Researcher: The target is a PRD domain-containing protein from Eubacteriales.

Target sequence: MELTLRLDILRDAGQLSKENYNKIIQVINYFEEKRGVKLLEDNASMFITHLCSALGRIEENNLVNKLDDVVAQSLKENENYDEALKVAKDLEAVLGEIPDSELDFIVMHVCTLI

Starting minibinder: QEELVELVEEKLEVIEKVIEIAKSRAEEEIEASGDPKARLFYYSQYYSIKDNGKLDVIYEVELEEREKKKQ

Backbone model:
Amino acid sequence: MELTLRLDILRDAGQLSKENYNKIIQVINYFEEKRGVKLLEDNASMFITHLCSALGRIEENNLVNKLDDVVAQSLKENENYDEALKVAKDLEAVLGEIPDSELDFIVMHVCTLI
Amino acid sequence: QEELVELVEEKLEVIEKVIEIAKSRAEEEIEASGDPKARLFYYSQYYSIKDNGKLDVIYEVELEEREKKKQ
Repeated sequence: MELTLRLDILRDAGQLSKENYNKIIQVINYFEEKRGVKLLEDNASMFITHLCSALGRIEENNLVNKLDDVVAQSLKENENYDEALKVAKDLEAVLGEIPDSELDFIVMHVCTLI
Repeated sequence: QEELVELVEEKLEVIEKVIEIAKSRAEEEIEASGDPKARLFYYSQYYSIKDNGKLDVIYEVELEEREKKKQ
């Protein structure tokens, strides 16, 4: 099942702007082309849905509370953390600057994808 | 359309209860001093449900509507 069906539905339901839809498509392409990871509904629906919400919040300057310190420490101990952080920073070329409060959530999702 | 809105609202009330359950499970793992990977897993589930729940409900409801119209 394709992630684009999810994105189409969320856009048509008024939950995803055309601009942010295109940004997320570029994220999907980044993983396939630069990381050799094909994002599908089965493996990435949570990550992609998170990006829909996060991009909307960033645009509205409606920042979330940062990740709980205990969870953030567990994240930094994950064997994939350093690579996932690099991926999240690479995504700034597509998503724009990621606020610190959003960054660890994105890194957490990326740890499950790589 | 009003029926879809009501259905979404009903599902969102369930999601709020699920969020509390996921939080409680994550807190239990912290106190139990379990595997750090298990701790991260439970918290990632909690945050995913909390953050994505509304959009997942909207997606599911709208997907079902589209599938009905196809066949």

Modeller: All structures and binding outcomes here come from computation, not measurement.

Researcher: What do p.Asp56Glu and p.Arg66Tyr do together in the binder's second helix?

Modeller: Predicted binding is essentially unchanged. Glu56 keeps the salt bridge to target Arg6. Tyr66 still lies against target Ile9, but trades arginine's salt bridge to target Asp12 for contact with Leu5. Gains and losses may cancel, and the starting design remains the parent.

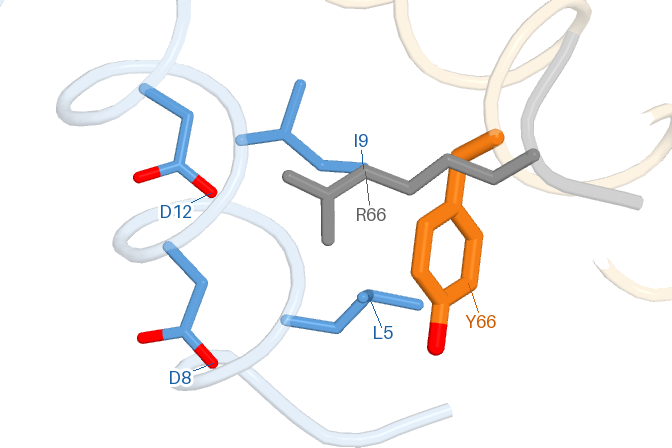
Binder p.Arg66Tyr is shown with the old side chain gray, the new one orange, and target Leu5, Asp8, Ile9 and Asp12 blue. In every panel, a dashed line is a polar contact in that particular model; the description keeps to bonds found in a majority of the models.

Researcher: What about p.Tyr59Phe, on the same helix?

Modeller: Predicted affinity holds level, so the parent stays. Either ring rests against target Arg6 and Ile9, suggesting that the tyrosine hydroxyl contributes little.

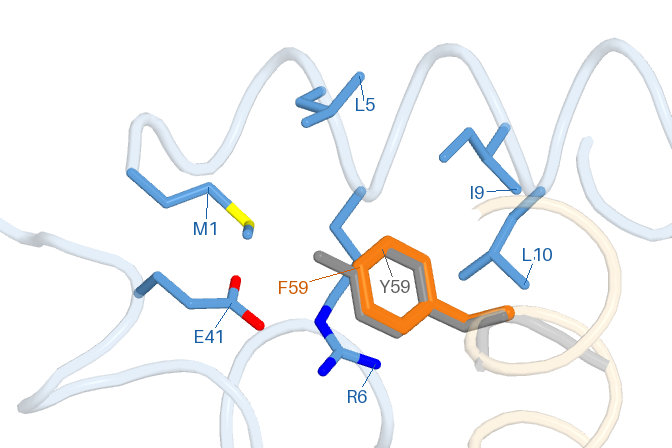
Binder p.Tyr59Phe appears with target Arg6, Ile9 and their neighbours.

Researcher: How does a candidate combining p.Asp51Ile, p.Asn52Tyr and p.Arg66Tyr fare?

Modeller: It is predicted to weaken binding and is dropped. In the parent, Asp51 hydrogen-bonds to target His50 and pairs with Arg57, while binder Asn52 bonds to the backbone of target Met46. The candidate cannot be placed reliably on the target, so its contacts cannot tell us which change is responsible.

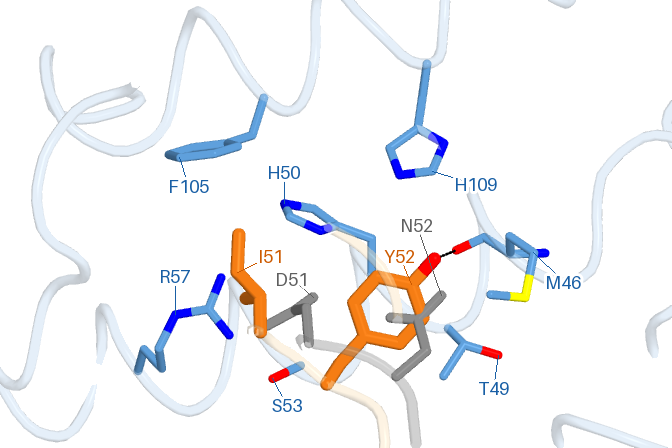
Binder p.Asn52Tyr and p.Asp51Ile are drawn near target Met46, His50 and Arg57.

Researcher: And p.Pro36Lys, near the start of the second helix?

Modeller: Predicted binding is about the same, and the parent is retained. Proline only grazes target Ser74 and Glu77, and lysine only brushes Glu77, probably too peripherally for the opposite charges to matter.

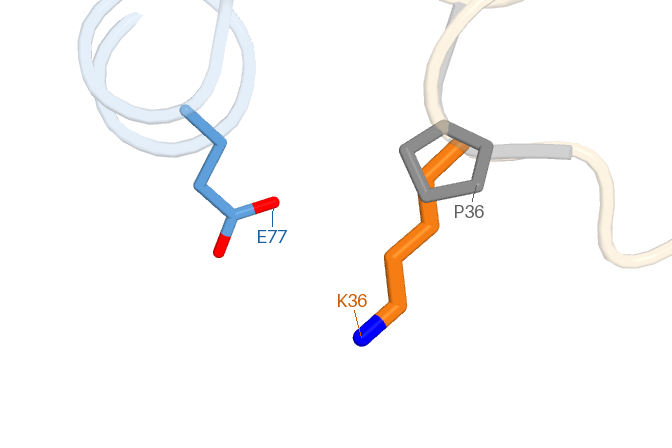
Binder p.Pro36Lys is shown beside target Glu77.

Researcher: What happens with p.Asp51Leu alone?

Modeller: Predicted affinity rises, making this the new parent. Position 51, midway along the second helix, gives up its polar links to target His50 and Arg57 and settles against Val64 and Phe105. Binder Asn52 also shifts its hydrogen bonding from the backbone of target Met46 to His50 and Ser53. Covering the hydrophobic patch seems to be worth more than the salt bridge.

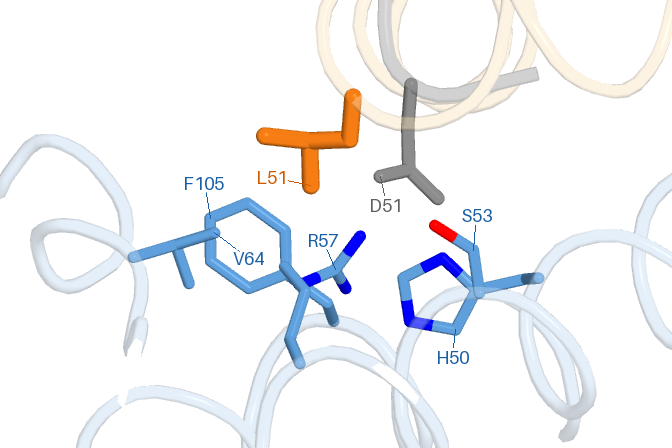
Binder p.Asp51Leu appears among target His50, Arg57, Val64 and Phe105.

Researcher: Suppose that parent takes p.Ser44Val, p.Asn52Asp and p.Tyr59Phe.

Modeller: Predicted binding is improved, and all three carry forward. Val44 keeps serine's contact with target Met108 and adds Met46, a plausible fit for a nonpolar side chain. Asp52 retains hydrogen bonds to target His50 and Ser53. It loses asparagine's bond to Arg57, though its negative charge may suit that neighbourhood. Phe59 adds contact with target Met1. No single change can take the credit, and p.Tyr59Phe alone is neutral in the starting design.

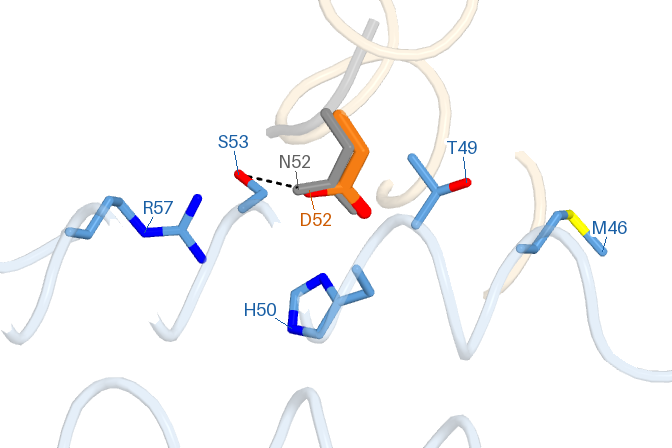
Binder p.Asn52Asp is drawn with target His50, Ser53 and Arg57.

Researcher: What does p.Tyr47Gln do, a turn before binder Leu51?

Modeller: Predicted affinity falls, so Tyr47 stays. Its ring lies against target Leu67, Phe105 and Met108, whereas glutamine loses Leu67. A slimmer, polar side chain probably covers this hydrophobic surface less well.

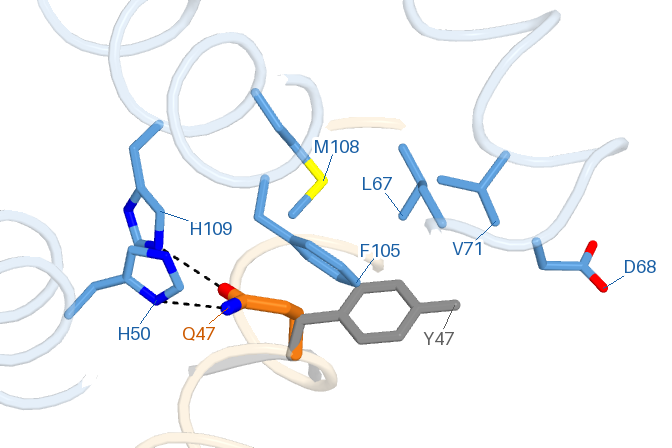
Binder p.Tyr47Gln is shown near target Leu67, Phe105 and Met108.

Researcher: And p.Tyr47Leu together with p.Phe59Leu?

Modeller: Predicted affinity is far lower, and neither is kept. Leu47 loses target Leu67, and Leu59 loses target Met1. Their effects cannot be separated, but both replace a ring with something smaller, suggesting that hydrophobicity without reach is insufficient at one or both sites.

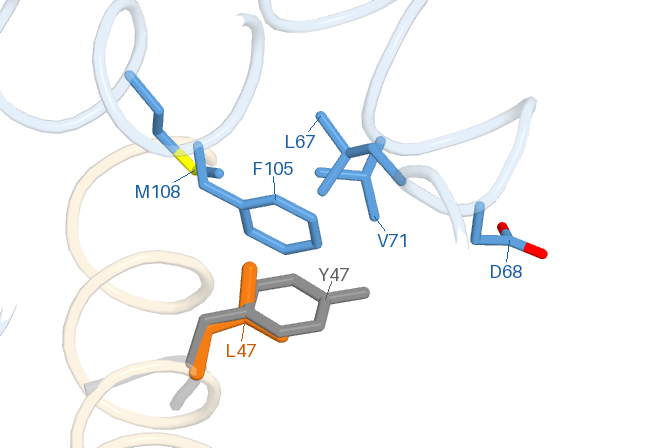
Binder p.Tyr47Leu appears with target Leu67, Val71, Phe105 and Met108.

Researcher: How does p.Asp56Gly compare with the parent?

Modeller: It is predicted to strengthen binding and is adopted. The salt bridge to target Arg6 disappears, and glycine only skims target Thr49, while the backbone of binder Leu51 gains a hydrogen bond to target Arg57. Glycine usually costs helix stability, but removing the side chain may let this helix sit more snugly.

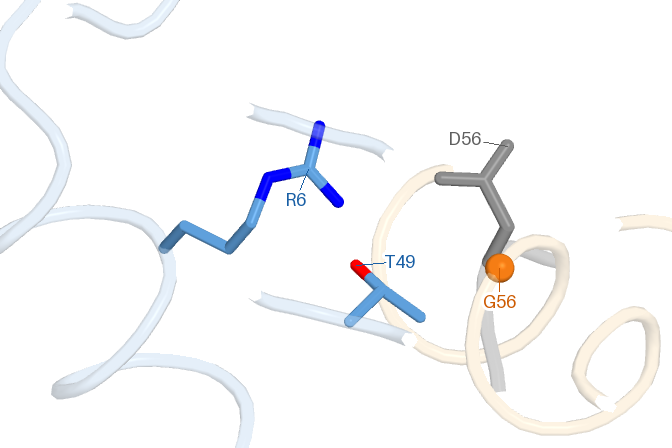
Binder p.Asp56Gly is drawn beside target Arg6 and Thr49.

Researcher: Further along that helix, what about p.Glu62Thr?

Modeller: Predicted binding is reduced, so Glu62 remains. Both residues meet target Ile9 and Ala13, leaving no clear local explanation. Elsewhere, despite some added packing, the backbone of binder Leu51 loses its hydrogen bonds to target Ser53 and Arg57, which may reflect a less favourable seating of the helix.

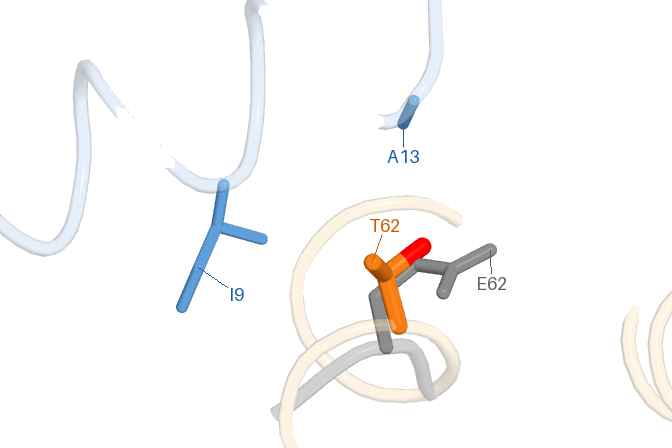
Binder p.Glu62Thr is shown with target Ile9 and Ala13.

Researcher: What is the effect of p.Gln45Glu, next to binder Val44?

Modeller: Predicted affinity falls, and the candidate is set aside. Contact with target Met46 persists, but binder Leu51 loses its backbone hydrogen bond to target Ser53. A charge may be less welcome than a neutral amide against methionine.

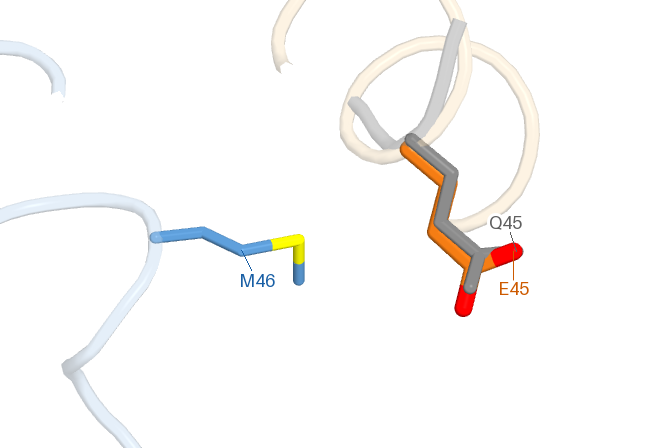
Binder p.Gln45Glu appears next to target Met46.

Researcher: And p.Asp52Glu, which lengthens the side chain?

Modeller: This change is predicted to weaken binding, so Asp52 stays. In the current parent, aspartate hydrogen-bonds to target His50 and Ser53 and forms a salt bridge with Arg57. Glutamate keeps the His50 and Arg57 links but loses the Ser53 bond, and binder Leu51 loses its backbone bonds to target Ser53 and Arg57. The extra methylene probably disturbs the spacing of this network.

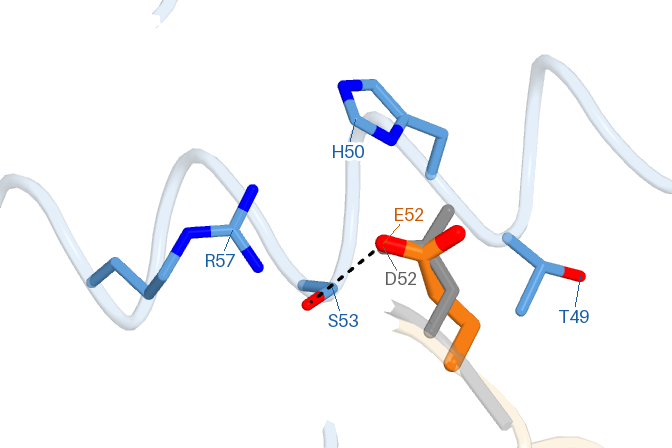
Binder p.Asp52Glu is drawn among target Thr49, His50, Ser53 and Arg57.

Researcher: What comes of p.Phe59Asp?

Modeller: Predicted binding is sharply reduced, and the parent stands. Aspartate gains a salt bridge to target Arg6 and touches Leu10, but loses Ile9, while binder Glu62 loses target Ala13. An ion pair apparently cannot replace a ring covering this largely nonpolar surface.

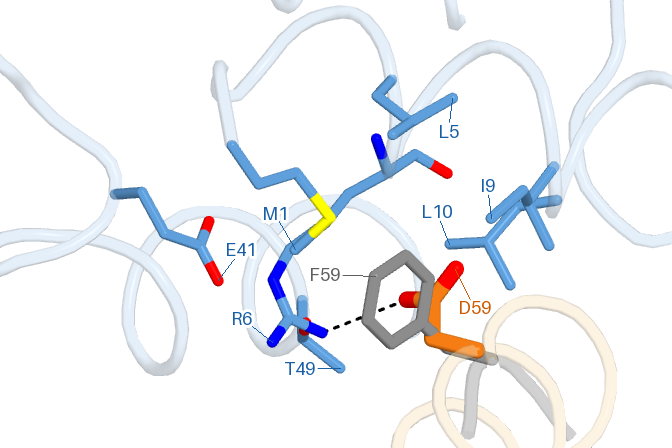
Binder p.Phe59Asp is shown near target Arg6, Ile9 and Leu10.

Researcher: How about p.Lys17Ala in the first helix with p.Arg39Lys in the second?

Modeller: Predicted affinity is higher, and this candidate becomes the parent. Position 17 has no stable contact with the target before or after, and either residue at 39 only grazes target Ser74. Binder Phe59 regains contact with target Met1, absent in the preceding parent, but the contacts do not clearly explain the gain or assign it to either change.

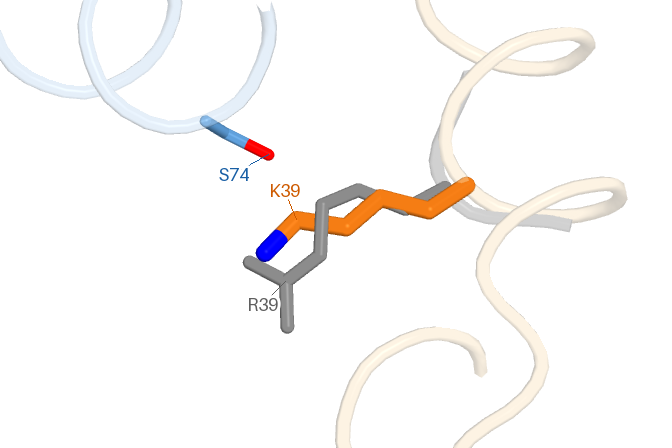
Binder p.Arg39Lys appears beside target Ser74.

Researcher: What does p.Gly53Ser do in the second helix?

Modeller: It lowers predicted affinity and is not kept. Neither residue consistently touches the target, so the contacts leave this unexplained.

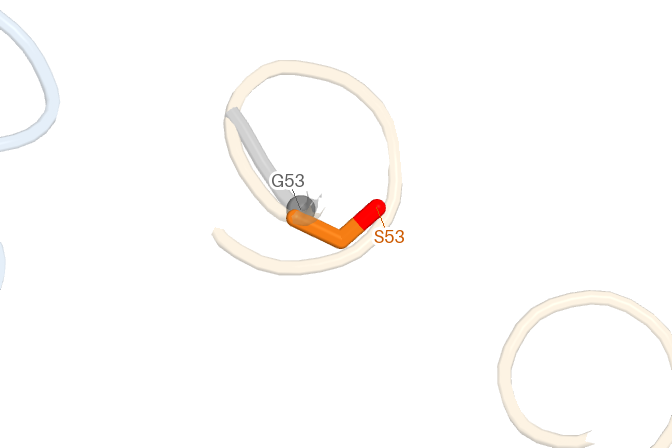
Binder p.Gly53Ser is shown with no target residue near enough to draw.

Researcher: And p.Ile15Val in the first helix?

Modeller: Predicted binding is reduced, so Ile15 stays. Neither side chain makes lasting contact with the target. Valine might support the binder's own fold less well, but that is conjecture.

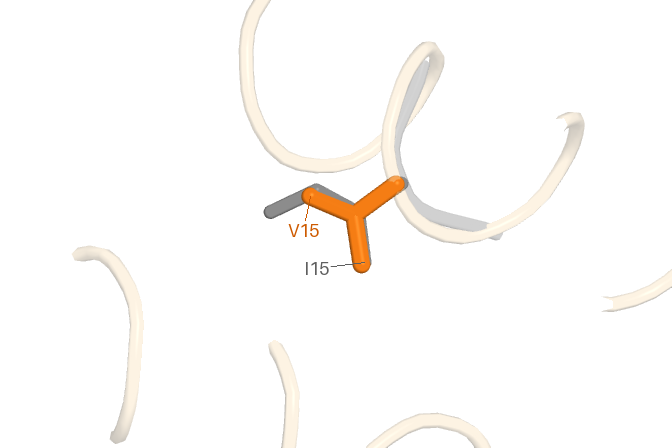
Binder p.Ile15Val appears with no target residue within drawing range.

Researcher: Which design comes out best overall?

Modeller: The one carrying p.Lys17Ala, p.Arg39Lys, p.Ser44Val, p.Asp51Leu, p.Asn52Asp, p.Asp56Gly and p.Tyr59Phe. Its predicted binding is greatly improved over the start, and its interface is modelled with confidence.

Final sequence: QEELVELVEEKLEVIEAVIEIAKSRAEEEIEASGDPKAKLFYYVQYYSIKLDGKLGVIFEVELEEREKKKQ

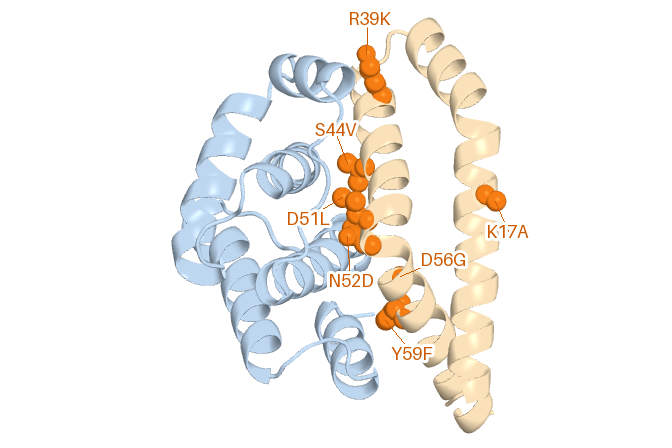
The whole final complex shows the target in pale blue and the binder in pale orange, with side chains that differ from the start as orange spheres.

Researcher: What does this target want from a binder?

Modeller: The predictions favour a helix that covers two nonpolar regions with a closely fitted polar network between them. At one region, they favour aromatic binder Tyr47 against target Leu67, Phe105 and Met108, and hydrophobic binder Leu51 against target Phe105. Binder Val44 adds contact with target Met46, though its contribution is not isolated. At the other, they favour a ring at binder position 59, phenylalanine or tyrosine, over target Arg6 and Ile9.

In between, they prefer aspartate to the longer glutamate at binder position 52, facing target His50, Ser53 and Arg57, and glycine to aspartate at binder position 56. They disfavour the smaller, nonaromatic replacements tried at binder positions 47 and 59, along with glutamate at 45, threonine at 62 and, away from the interface, serine at 53 and valine at 15. A salt bridge alone is a poor guide here: at binder positions 51, 56 and 59, predicted affinity is higher with a residue that forms none.